The target is the type II secretion system protein GspE N-terminal domain-containing protein from a Planctomycetota bacterium.

Target sequence: MKGMERITTVRLAEALSQAAAVPNEKITEALYQQDSTGVPFPELLVEGGDISEWDLAKLVVQHFQLPFLMASNFQIDPNAVACLPEEFLFEHRMLPLHVLGTTLTVSMPVLVTHKVLQEAQQLSSKNLFPIVGLGSENLRFLYELFPSHPRDGDDRRRKQLEKRGTGQSGDSWESIFDVGDQEVLKDLGL

Starting binder sequence: GDDDDDDEEEEEEEEEEIEELIEFLKKRLKNAKEFLKELEEKLEELAKSKEGSEDEKKEMKTLEFLKKMAKKEIEFLEFLISVLEKYQKKQ

Predicted starting complex, target first:
């Protein structure tokens, strides 16, 4: 597991540098802070304003060819939400979407680590199927689901991400995904 | 000498980490393929009912979307495993 986190970190840092999305010195500084504090370096870059959450999600989707989902207008299954503890969901900006058989589909920001996915599998007793989403949108929906949840640090982060986080508004999940997917393909020259 | 032993130990640890990563990705791949199968079975079940309630129509759209996502995840995992296995053999 340690090796996977290191390989993923290096590949993401390389993608950020190659795309010139973040100055190399900021990437290096965030990697150093990740090693010393345990906070994932992409989270440090987003919170520091070095890259928007949207631009990071686009780069991750493009570079890793991962599935992407805007959480707007998705009909969230309450049975899926019940699979994971409220505090865990808020801590990781993880939004359960759907449960079918042994598989729990979750929207998660690109900032969630592999270790967090394994912890979620243990807590839910489900196989997790992750889809990349925007943490700011996930948090908005989490407050709708749990309106009594404390808002201190989460509120500050939510406001910062809302300035950057709404790329699309739509009634169809397929429409939202297709738009984001086509933008990634155009960037790749496909 | 001592330097040779240190270099050999580091190379063995790196090979073990890559092998563990490949095995983990293969487990994720298996899970994604099982999920795709579950999605296809549920879609066939809903298509057979033909009752066409709004809730069933919304669920079918959700499942079709998730089927697209599972196919993308499978493609990504197969690619990543292939790359890592080629890297491992070149070492």
């Amino acid at each position: 597991m340690k090796g996977m986190e290191r390989i993923t970190t290096v590949r993401l840092a390389e993608a950020l540098s190659q795309a010139a999305a973040v100055p190399n010195e900021k990437i290096t500084e965030a990697l150093y802070q990740q090693d010393s504090t345990g906070v994932p370096f992409p989270e440090l870059l987003v919170e520091g304003g070095d890259i928007s959450e949207w631009d990071l999600a686009k780069l991750v989707v493009q570079h890793f060819q991962l599935p992407f989902l805007m959480a707007s207008n998705f009909q969230i299954d309450p049975n899926a939400v019940a699979c994971l503890p409220e505090e865990f969901l808020f801590e990781h900006r993880m939004l359960p979407l759907h449960v079918l058989g042994t598989t729990l589909t979750v929207s998660m920001p690109v900032l969630v680590t592999h270790k967090v996915l394994q912890e979620a599998q243990q807590l839910s007793s489900k196989n997790l199927f992750p889809i990349v989403g925007l943490g700011s949108e996930n948090l908005r929906f989490l407050y709708e689901l749990f309106p009594s949840h404390p808002r201190d640090g989460d509120d500050r982060r939510r406001k910062q991400l809302e300035k950057r986080g709404t790329g699309q508004s739509g009634d169809s999940w397929e429409s939202i995904f297709d738009v984001g997917d086509q933008e990634v393909l155009k960037d790749l020259g496909l | 000498g001592d330097d040779d032993d240190d270099d050999e130990e580091e190379e063995e640890e790196e090979e073990e980490e890559i092998e563990e990563l490949i095995e983990f990705l293969k487990k994720r791949l298996k899970n994604a393929k099982e999920f795709l199968k579950e999605l296809e079975e549920k879609l066939e079940e809903l298509a057979k009912s033909k009752e066409g309630s709004e809730d069933e129509k919304k669920e079918m759209k959700t499942l079709e979307f998730l089927k697209k996502m599972a196919k993308k995840e499978i493609e990504f995992l197969e690619f990543l495993i292939s790359v890592l296995e080629k890297y491992q053999k070149k070492q």

Every structure and outcome described here is a model's prediction, and none comes from an experiment.

The first variant, E20M/A70T, is expected to be a weaker binder than the starting design. Originally, E20 on the binder's first helix only grazes the target's M1, while A70 on the second helix sits against the target's F129. The variant cannot be placed on the target with confidence, so there are no new contacts to read. Threonine is bulkier than alanine and less suited to a helix, and it may crowd F129, but either replacement could be responsible. The starting design remains the template, the best design so far and the one on which the next variant is built.

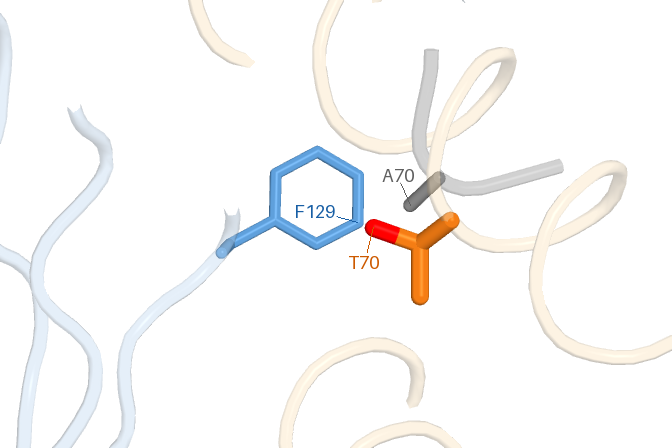
A70T beside the target's F129, with the old side chain in gray, the new one in orange and target residues in blue. In every panel, a dashed line is a polar contact in that particular model; the text goes by what most predictions agree on, which may be fewer bonds.

L39W/E73M is also predicted to weaken binding. In the template, the binder's L39 rests against the target's L100, and E73 lies against the target's F129. With both replaced, the modelled complex is too uncertain to interpret. Tryptophan might be too large for the space beside L100, though the effect of methionine at 73 cannot be separated from it. Neither replacement is kept.

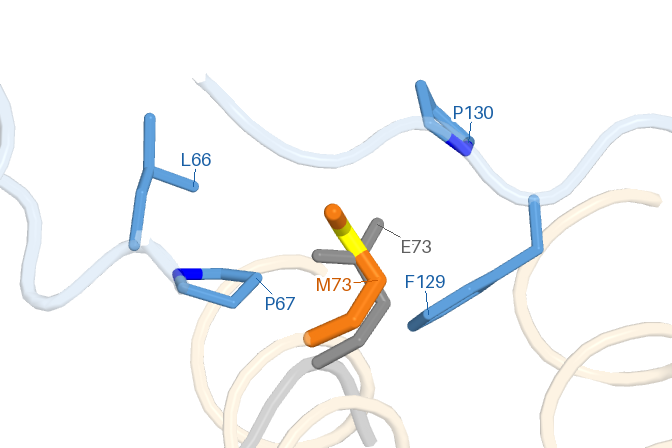
E73M with the target's L66, P67, F129 and P130.

With K42M/L63I, the expectation is again a weaker binder. The binder's K42 normally leans on the target's L100, and L63 just brushes the target's H98 and L100. Methionine keeps a long side chain but drops the charge, while isoleucine moves a branch closer to the helix backbone. Both seem modest changes, yet the variant has no reliable position on the target, leaving the cause open. The template stays as it is.

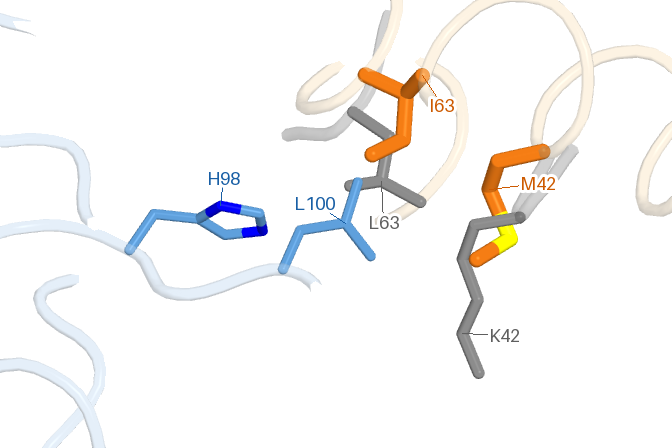
L63I and K42M near the target's H98 and L100.

F24Y is expected to bind about as well as the template. On the first helix, F24 lies against the target's helical residues H114 and Q118. Tyrosine keeps the contact with H114 but loses the one with Q118. The shared aromatic ring probably does the useful work, with no evident benefit from the hydroxyl, and phenylalanine stays.

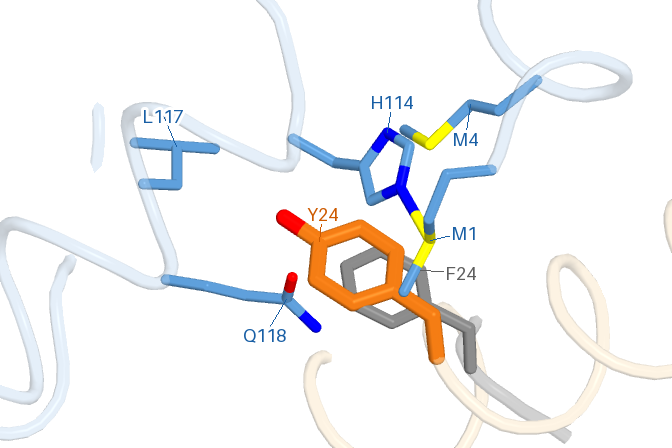
F24Y among the target's M1, M4, H114, L117 and Q118.

E73Y yields what is expected to be a stronger binder. Where glutamate meets only the target's F129, tyrosine reaches P67 and P130 as well, and the neighboring binder residue K72 also settles against P67. Phenylalanine and proline offer a nonpolar surface with no positive charge to satisfy a carboxylate. An aromatic ring can lie flat against such residues, which likely explains the gain. This variant becomes the template.

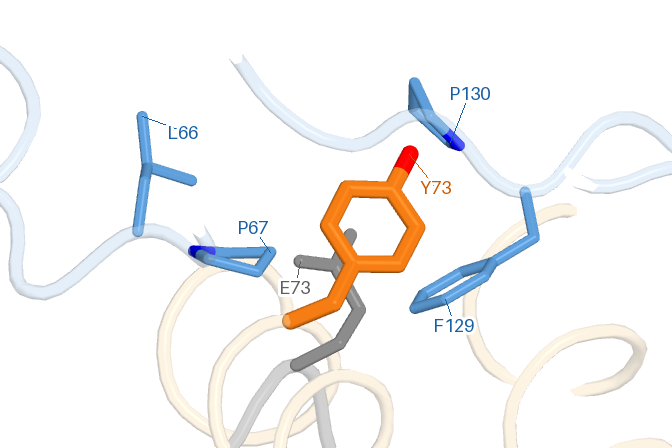
E73Y with the target's L66, P67, F129 and P130.

Predicted binding is essentially unchanged by L25F. Leucine at this first-helix position makes only glancing contact with the target's M4, and phenylalanine does no more, while the binder's F24 loses its own contact with M4. The larger ring seems to find no additional surface to cover, so L25 is retained.

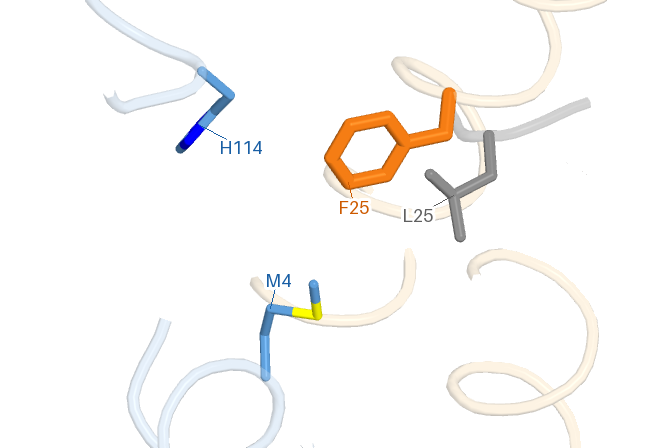
L25F near the target's M4 and H114.

The L66M variant is expected to be a weaker binder. The binder's L66, on the second helix, touches the target's F74 and H98, and methionine keeps both while extending to T105. Elsewhere, the binder's K42 gains the target's L100, but F65 comes away from the target's F74 and K72 from P67. The longer, more flexible side chain may unsettle its neighbors, or fill the space less snugly than a branched leucine. Reaching more of the target is no guarantee of a better design, and leucine stays.

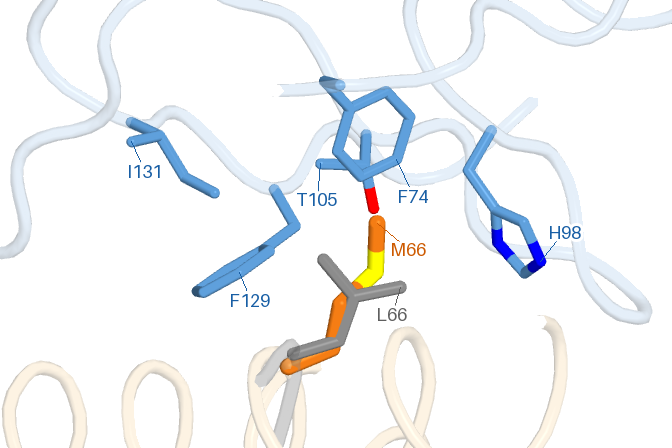
L66M with the target's F74, H98, T105, F129 and I131.

For F76Y, the prediction is a binder comparable to the template. Either ring sits against the target's F64 and L66, a hydrophobic pair well suited to an aromatic partner. Around it, the binder's K42 and K61 pick up the target's L100 and D187 respectively, while M69 loses the target's I131 and K72 loses P67. These shifts may offset one another, and the hydroxyl forms no hydrogen bond to the target. F76 is kept.

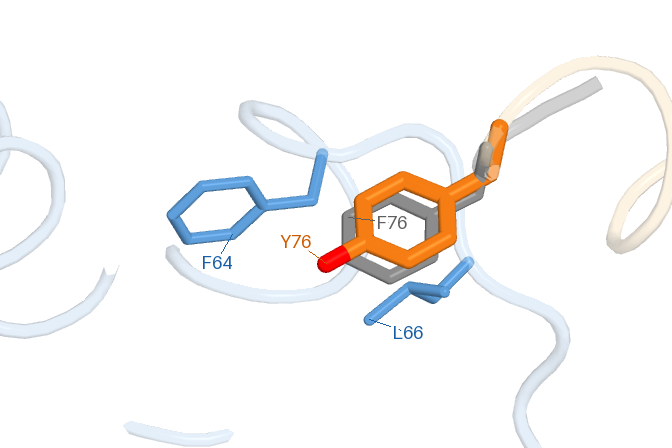
F76Y against the target's F64 and L66.

Next comes D2P/L21A, which is expected to be a stronger binder. Position 2, in the loop at the binder's N-terminus, makes no lasting contact with the target as either aspartate or proline. Position 21 on the first helix touches the target's M4 both before and after it shrinks to alanine. The new contacts appear on the second helix, where the binder's L80 meets the target's T8 and Y87 meets I7. A smaller residue at 21 may let the target's N-terminal helix nestle closer, but the proline has not been tested separately and could contribute. Both replacements enter the template.

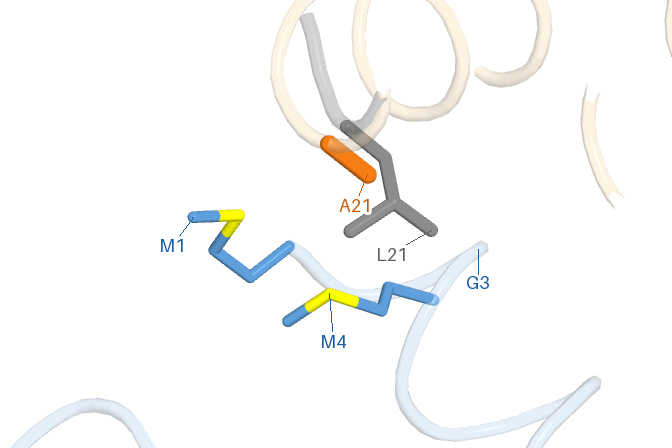
L21A beside the target's M1, G3 and M4.

Stronger binding is predicted for L80E too. Leucine on the binder's second helix touches the target's T8, whereas glutamate forms a salt bridge with R11, about a turn farther along the same target helix. The binder's F65 also gains the target's L185, while E17 loses the target's K2. Beside a threonine and an arginine, a complementary charge plausibly offers more than a hydrophobic side chain can. Glutamate thus appears useful here, where it has a positive partner, although it gave way to tyrosine on the nonpolar surface at 73. E80 is carried forward.

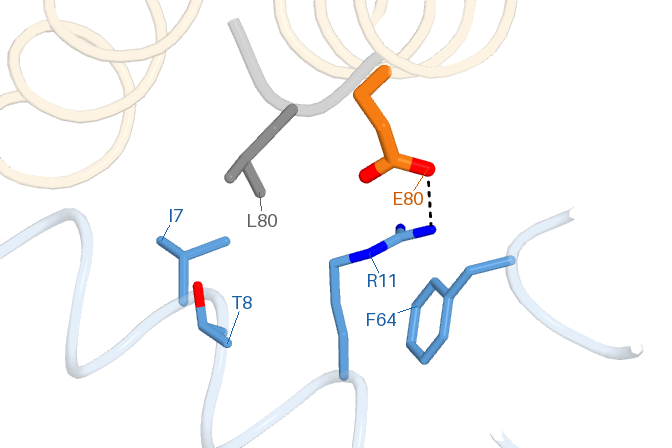
L80E with the target's I7, T8, R11 and F64.

K58Q leaves the expected strength of binding about where it was. Lysine at this second-helix position has no consistent partner on the target, and glutamine only skims the target's Q75. The binder's T62 gains the target's H98, but F65 loses V184 and L185 near the target's C-terminus. Position 58 appears too peripheral for this change to matter much, and the template keeps lysine.

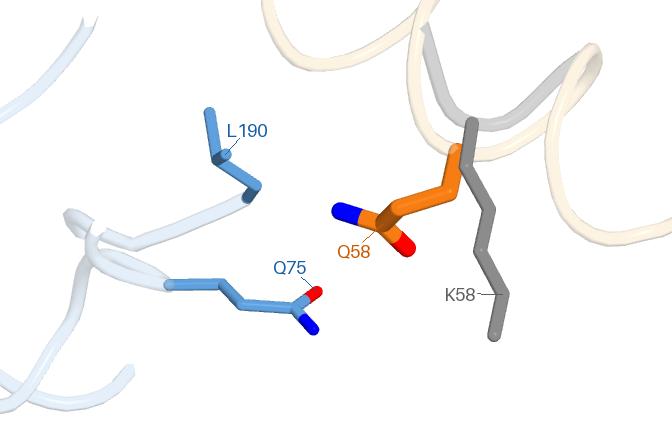
K58Q near the target's Q75 and L190.

L25Y is expected to be neither a stronger nor a weaker binder. In the current template, L25 is in contact with the target's M4, and tyrosine keeps that contact while adding H114. Meanwhile, the salt bridge between the binder's K72 and the target's D181 disappears. As with phenylalanine, an aromatic ring at 25 brings no net advantage, and it is not adopted.

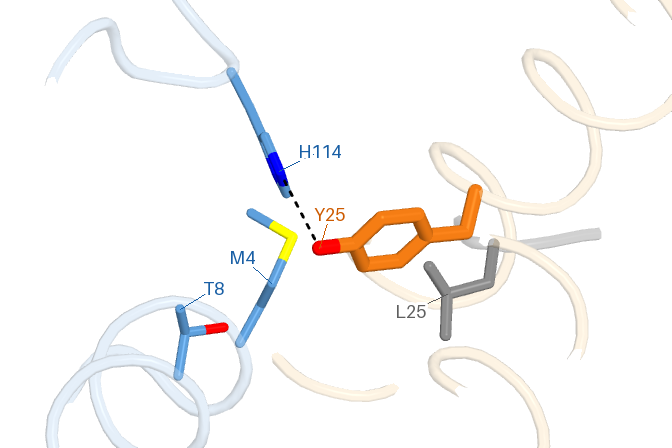
L25Y with the target's M4, T8 and H114.

The F35Y variant should likewise bind about as strongly as the template, according to the prediction. F35 on the first helix covers the target's strand residues L100, T103 and F129. Tyrosine preserves all of this and adds a hydrogen bond to the target's T105. The binder's E38 takes over from K42 against L100, and the K72 salt bridge to the target's D181 is lost. A hydroxyl gives up contact with water to make such a hydrogen bond, which may be why it brings so little. Phenylalanine remains.

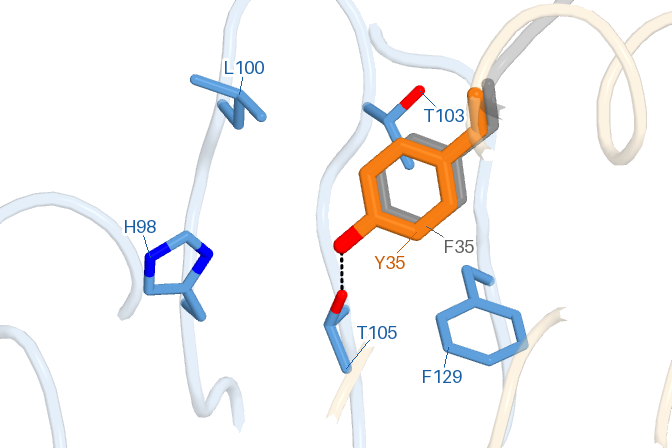
F35Y among the target's H98, L100, T103, T105 and F129.

With E20Q/L25D, no real change in binding is expected. In the template, the binder's E20 lies against the target's M1 and hydrogen-bonds to the backbone of M1, K2 and G3, a natural arrangement for a carboxylate near the start of a helix. L25 touches the target's M4. Neither Q20 nor D25 maintains contact with the target. The binder's F24 also loses M1 and F65 loses the target's V184, while I18 gains the target's I7. That so much can go without a predicted penalty suggests that the contacts at 20 and 25 are dispensable, though some compensation is possible. The template is unchanged.

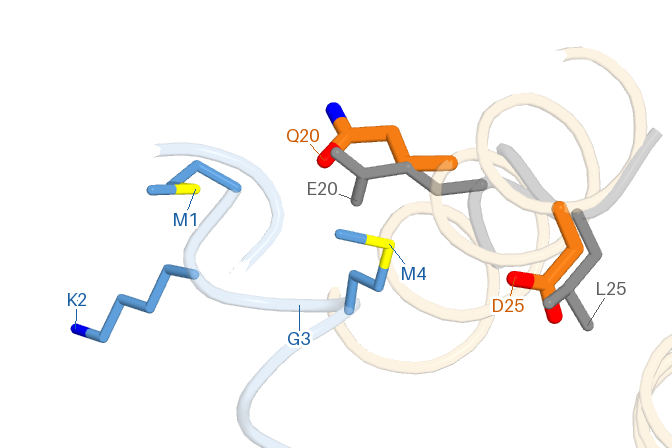
E20Q and L25D beside the target's M1, K2, G3 and M4.

K72R is expected to match the template as a binder. Lysine on the second helix touches the target's P67 and forms a salt bridge with D181, and arginine keeps the bridge but leaves the proline. Either positive side chain seems to serve. Since the bridge also vanishes in L25Y and F35Y without a net cost, it is probably a secondary interaction. Lysine is retained.

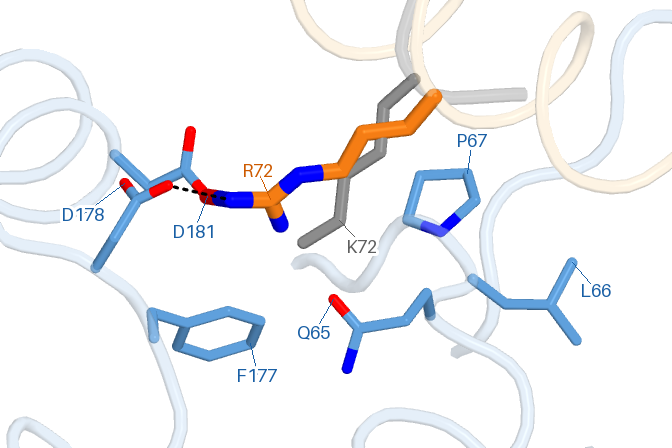
K72R with the target's Q65, L66, P67, F177, D178 and D181.

The best design overall carries D2P/L21A/E73Y/L80E. It is expected to be a far stronger binder than the starting design, and its interface is predicted with confidence.

Final binder sequence: GPDDDDDEEEEEEEEEEIEEAIEFLKKRLKNAKEFLKELEEKLEELAKSKEGSEDEKKEMKTLEFLKKMAKKYIEFLEFEISVLEKYQKKQ

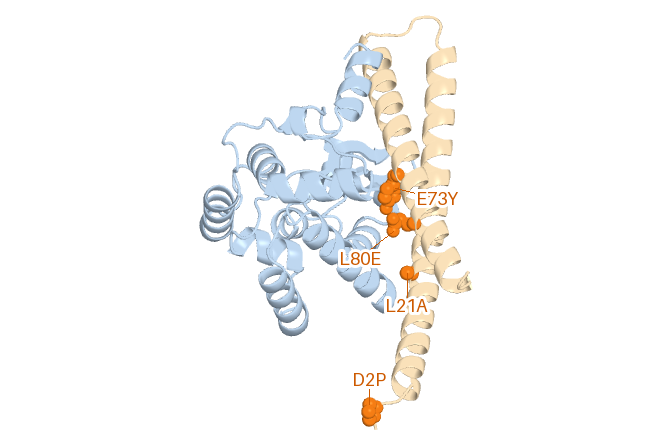
The whole final complex, with the target in pale blue, the binder in pale orange and the side chains that differ from the start as orange spheres.

For this target, the predictions favor a largely nonpolar binding face centered on the target's F129 and P67. The binder's Y73 spreads an aromatic ring across these residues and the target's L66 and P130, with M69 and the small A70 alongside. Aromatic side chains also suit binder position 35, against the target's L100, T103 and F129, position 76, against F64 and L66, and position 24, against M1, M4 and H114. Phenylalanine is enough at each. The binder's F65, never replaced here, connects the target's L69 and F74 with V184 and L185, and leucine is preferred to methionine at binder position 66, beside the target's H98.

Toward the target's N-terminal helix, the predictions favor glutamate at binder position 80 to pair with R11, and alanine at 21, though that was tested only together with proline at 2. Positions 25 and 58 tolerate the changes tried, and lysine or arginine serves at 72. The choices to avoid are glutamate on the nonpolar patch at 73, methionine at 66, and the combinations E20M/A70T, L39W/E73M and K42M/L63I, each of which disturbs a residue facing the target's F129 or L100 and leaves the modelled complex uncertain.